The target is a DUF3791 domain-containing protein from Clostridia.

Target sequence: MDETLDFMVYCIESYKNAENLRGREAVELFNKYHVFDYIKASHGTQDMACREYIIEDLNMYIDARRQVDTRRNL

Starting minibinder: SRIVEAGEEAIDELARPRLSLYDILKATEEIEEESGGDGEVRERLESVRRIPHALLDETRQGIRRVPEIVAELEAAQ

The two are predicted to dock like this:
């Protein structure tokens, strides 16, 4: 059983539902900002214990990246 | 721009340890539960939890600040 994969699915589904996105849109955002790499940096043996905090943390992370990204082509 | 790239890296470096800090907080809750709610254990764990809470607060403030700094630095160029 790949517990890391299960955690990644939980994160993207939870984010998708919180932001009212389609699955493709959520995957595109996660790929664009390398969110799966961010998730892998956690200590995987406690992934289940961290689930209740992850959505707020992902929102904060993605929002900050999007704000910086708006300056990219100016 | 190099300022934008530096901002992206700063956000990543500030965000990366936060999941580990949440893991620490959860581990302390498990230890407290295993102790049966012993008052001395609870008090010591509350003291330990102050460190991860402070680091979560500091990294959050930093992450929210980075886009502002990027905008300020680009406006100054």

All structures and effects on binding described here are computed predictions, not measurements.

## Design 1: E8R

E8R, in the binder's first helix, leaves predicted binding about the same. The glutamate touches target R65 and forms a salt bridge with R72, but lies near the negative D69. Arginine may trade one repulsion for another, although its pose is too uncertain to tell. The starting design remains the parent.

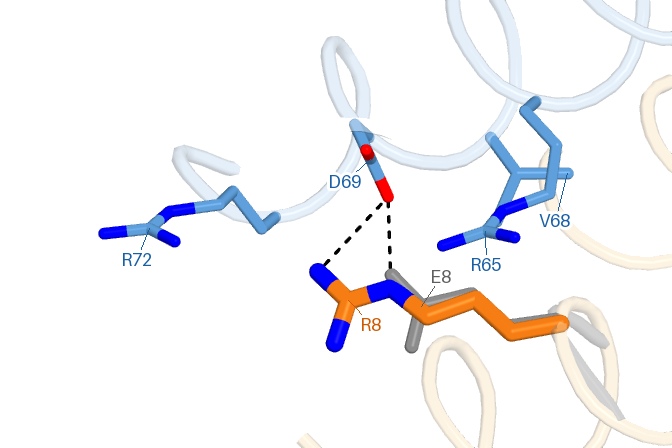
E8R near target R65, D69 and R72, with the old side chain gray, the new one orange and target residues blue. Throughout, dashed lines are the polar contacts of just the one model drawn; the text goes by what most predictions agree on, which may be fewer bonds.

## Design 2: P67D

In the second helix, P67D is predicted to impair binding and is dropped. Proline rests against target A64, Q67 and V68. Aspartate yields no reliable pose, plausibly because this largely nonpolar patch offers a charge little in exchange for lost water.

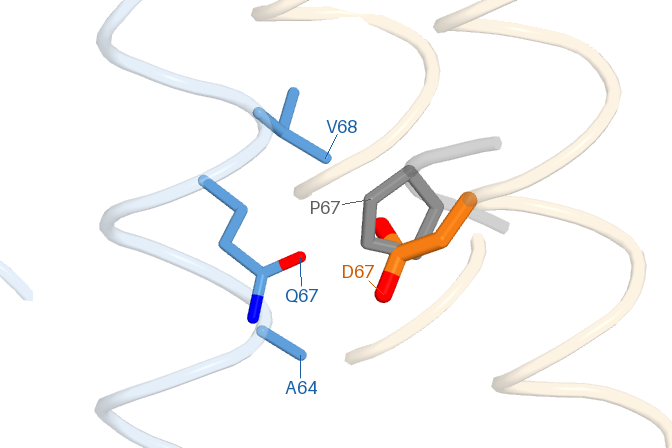
P67D laid onto the parent's pose, beside target A64, Q67 and V68.

## Design 3: S20N

S20N comes out level with the parent and is not kept. Neither serine nor asparagine at this first-helix position makes a consistent contact with the target.

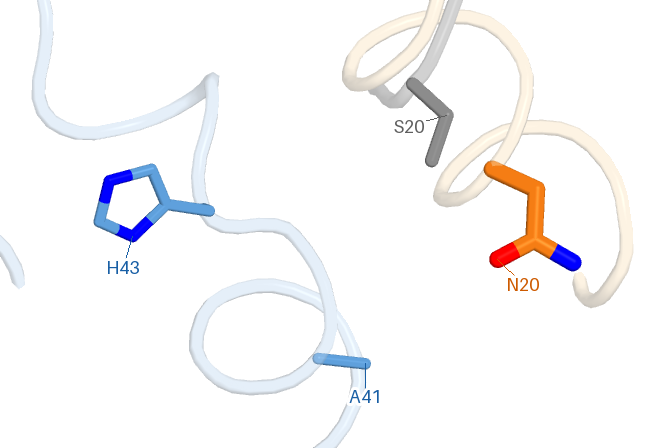
S20N with target A41 and H43.

## Design 4: E29Q

The prediction hardly changes with E29Q, in the first helix. Glutamate has no stable partner, and glutamine only grazes target G44, T45 and Q46. Binder R18 and Y22 gain contacts with target Y38 while binder E8 loses its packing against R65, for no net advantage. The parent stays.

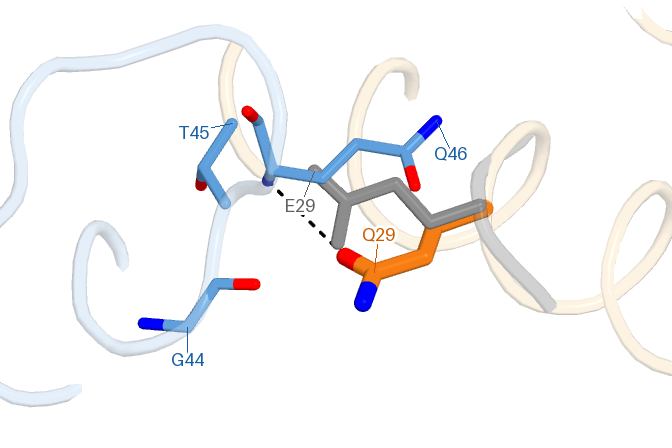
E29Q near target G44, T45 and Q46, with the parent laid onto the new pose.

## Design 5: L19H

L19H is predicted to improve binding and becomes the parent. This first-helix leucine lies against target Y38, whereas histidine meets target A41 and S42 and hydrogen bonds to the A41 backbone. That bond, which a leucine side chain cannot make, may outweigh the contacts lost elsewhere, including the salt bridge from binder D12 to target R65.

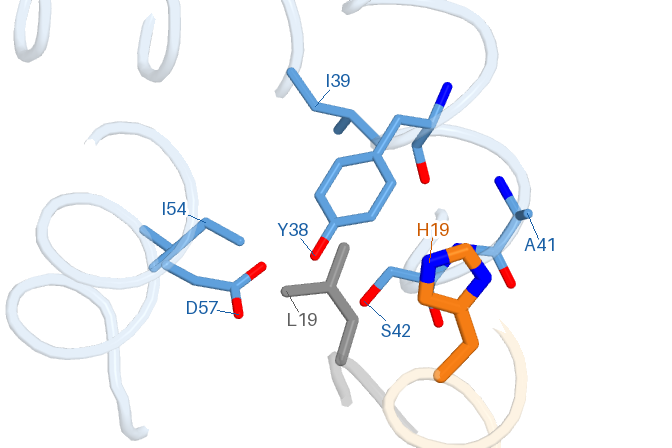
L19H with target Y38, A41 and S42.

## Design 6: A15V

One helical turn away, A15V comes out ahead in the prediction and is carried forward. Both residues touch target Y38, but valine offers the ring more nonpolar surface, a possible source of the gain. Other contacts rearrange too: binder D12 regains its salt bridge to target R65 but loses its hydrogen bond to Y61, and binder R18 exchanges a salt bridge with target D57 for a hydrogen bond to the A41 backbone.

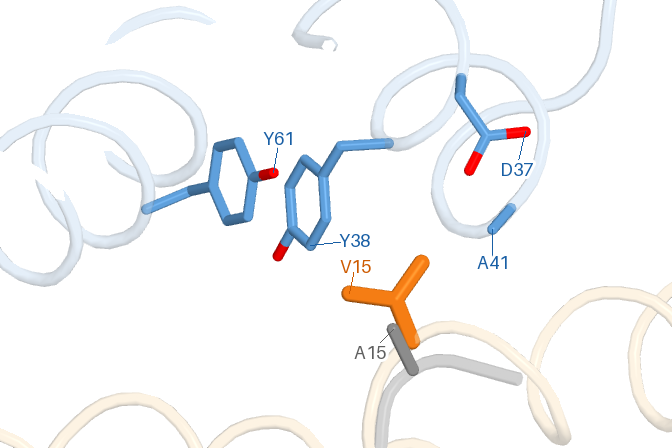
A15V near target Y38, A41 and Y61, with the parent laid onto the new pose.

## Design 7: E33A

E33A has no appreciable effect on predicted binding, so the parent stands. This first-helix position holds no lasting contact with the target before or after the mutation.

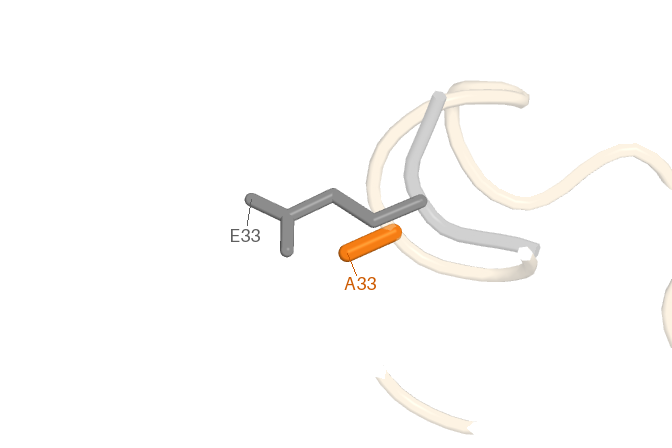
E33A, with no target residue close enough to draw.

## Design 8: Y22G

Y22G is predicted to strengthen binding and is retained. In the parent, this first-helix tyrosine leans on target H43 and G44; glycine merely brushes G44 and T45. Binder L25 and L56 now reach target T45, suggesting that removing the ring lets the surfaces settle together. Binder R18 also gains packing against target Y38, though it loses its bond to A41, and binder H19 parts from target D37.

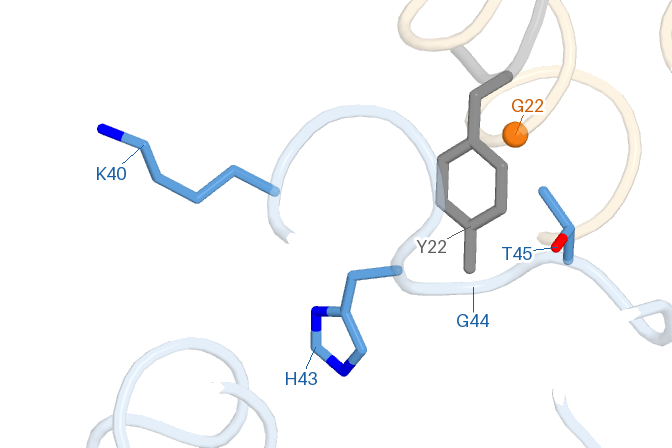
Y22G with target H43, G44 and T45.

## Design 9: P67E

P67E comes out far behind in the prediction and is discarded. With glutamate replacing the proline that meets target A64, Q67 and V68, the binder cannot be placed reliably. A longer acidic side chain appears to be no remedy for a mismatch with this patch.

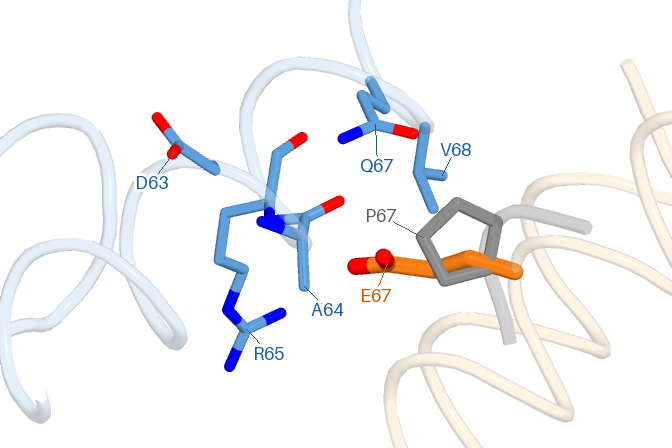
P67E laid onto the parent's pose, near target A64, Q67 and V68.

## Design 10: L56A

Predicted binding improves with L56A, in the second helix, and the mutation joins the parent. Alanine preserves leucine's contact with target T45. In addition, binder H53 reaches T45, binder R60 lies against target Y53, and binder R18 hydrogen bonds to target Y38. The smaller side chain probably makes room for these interactions.

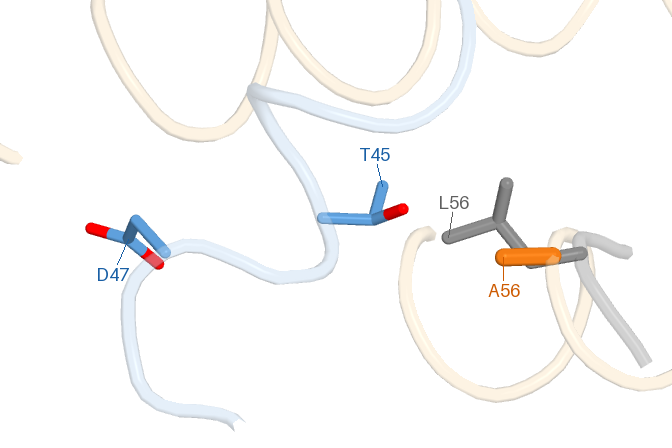
L56A with target T45 and D47.

## Design 11: H19E

H19E is about neutral in the prediction, and histidine stays. Its packing against target K40 and A41 gives way to a hydrogen bond between the glutamate's backbone and that of A41. One interaction may compensate for the other.

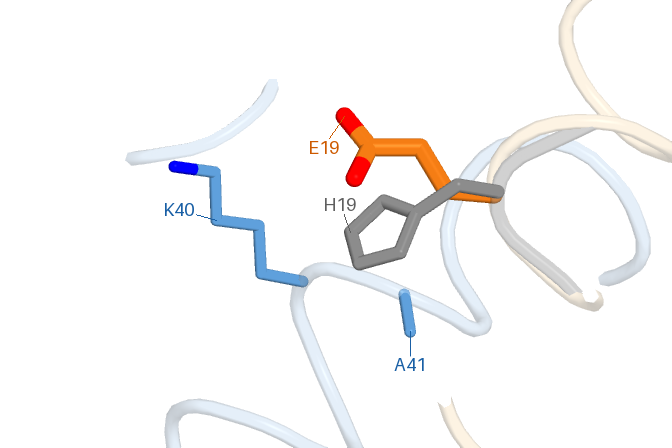
H19E with target K40 and A41.

## Design 12: L21Y

L21Y is predicted to weaken binding greatly and is rejected. This first-helix leucine only skims target T45, and the variant has no dependable pose, so the contacts do not explain the loss. Tyrosine may be too bulky here or may disturb the binder's own packing.

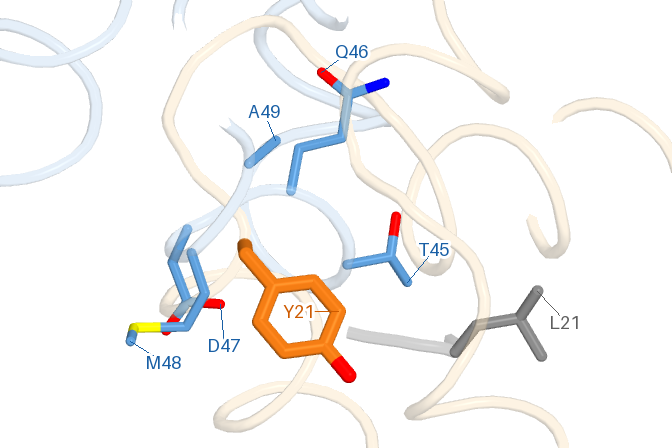
L21Y laid onto the parent's pose, near target T45, Q46 and M48.

## Design 13: R64A

With R64A, in the second helix, predicted binding is essentially unchanged, and the parent is kept. Alanine touches target M60 as arginine does, so the charge seems dispensable. Binder R60 loses its packing against target Y53 without evident cost.

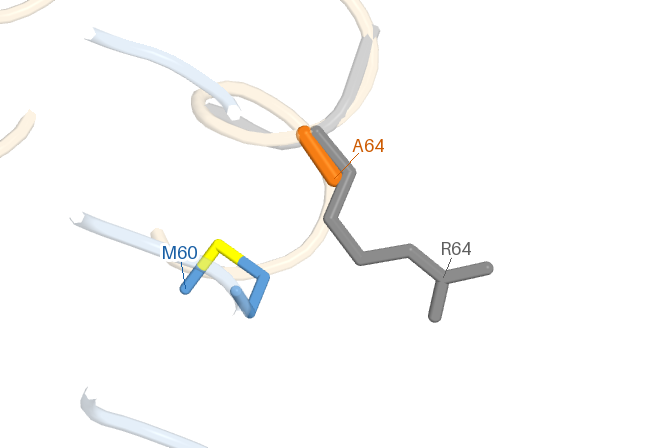
R64A with target M60.

## Design 14: L21R

L21R falls far behind in the prediction and is set aside. Leucine's glancing contact with target T45 again explains little, and the arginine variant's placement is uncertain. Both replacements are larger and more polar than leucine, which suggests a confined, hydrophobic site.

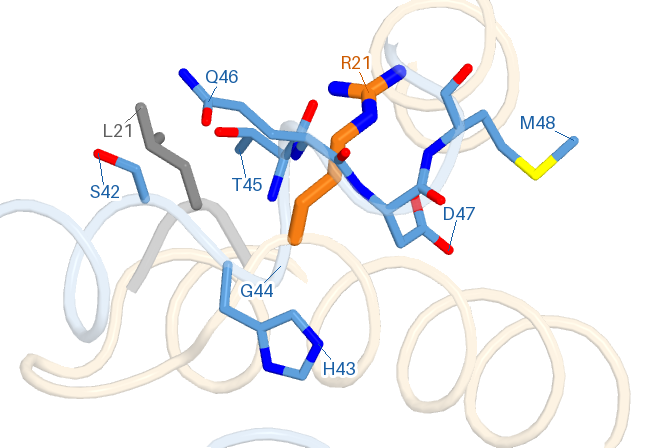
L21R laid onto the parent's pose, near target S42 through M48.

## Design 15: A71G

A71G, in the second helix, makes little difference to the prediction and is not adopted. Either residue scarcely reaches target R71. The salt bridge from binder E74 to R71 disappears, as does the packing of binder R60 against target Y53, so neither appears essential.

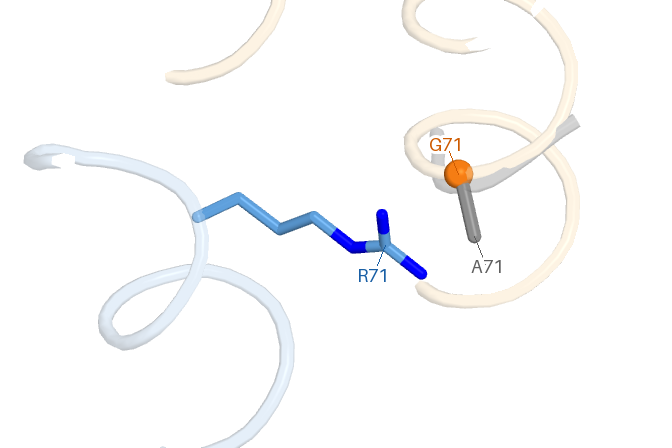
A71G with target R71.

## Design 16: P67Q

P67Q is predicted to impair binding severely, and proline remains. Glutamine keeps the contacts with target A64, Q67 and V68 and even hydrogen bonds to target Q67. However, binder I11 leaves target A64, and binder R18 and R60 lose their hydrogen bonds to target Y38 and Y53, respectively. Since a neutral replacement also fares badly, charge cannot be the whole explanation at this position. Proline's compact, nonpolar ring may help seat the entire binder.

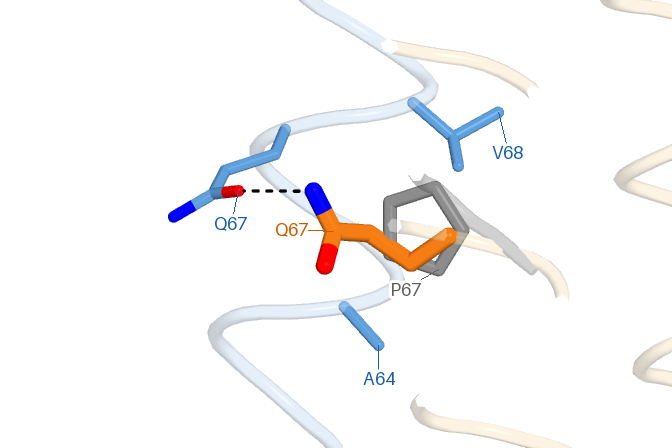
P67Q with target A64, Q67 and V68.

## Design 17: E74W

E74W, late in the second helix, comes out even in the prediction and is not carried forward. Tryptophan gives up the salt bridge to target R71 but still lies against it and also reaches target L74. The added packing may offset the lost charge pair.

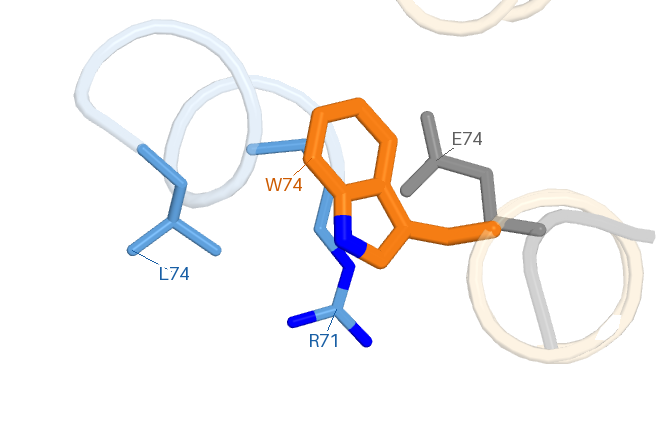
E74W with target R71 and L74.

## What the target wants from a binder

The best design carries A15V, L19H, Y22G and L56A. It comes out far ahead of the start in the prediction, with a confidently modelled interface.

Final sequence: SRIVEAGEEAIDELVRPRHSLGDILKATEEIEEESGGDGEVRERLESVRRIPHALADETRQGIRRVPEIVAELEAAQ

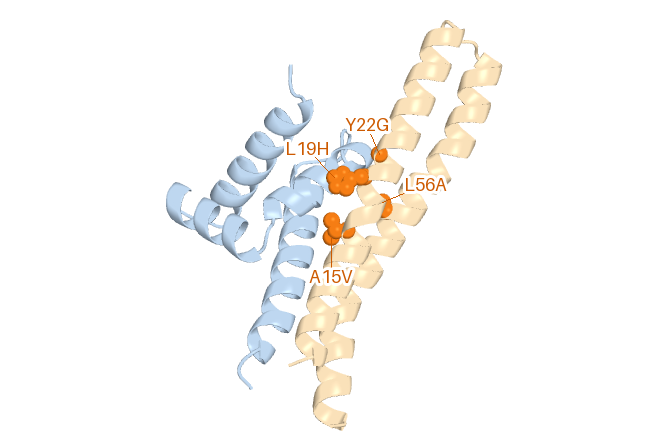
The final complex, with the target pale blue, the binder pale orange and the side chains that differ from the start as orange spheres.

On the binder's first helix, the predictions favor valine at 15 against target Y38 and a polar residue at 19, histidine or glutamate, beside target A41. Between them, binder R18 hydrogen bonds to target Y38 and S42. Near target G44 and T45, small residues are favored: glycine at binder position 22 and alanine at 56 apparently let binder L25 and H53 join the interface.

Elsewhere, binder V4 rests on target R71 and R72, and binder I11 on target A64 and R65. The binder's acidic E8 and D12 pair with target R72 and R65, and its R60 and I63 cover target M60. Of these positions only 8 is varied, without clear effect, so their preferences remain open. Binder positions 64, 71 and 74 tolerate the mutations tried.

The predictions most strongly favor keeping binder P67 against target A64, Q67 and V68, and keeping binder L21 despite its slight contact. They argue against acidic residues or glutamine at 67, and against larger, more polar side chains at 21.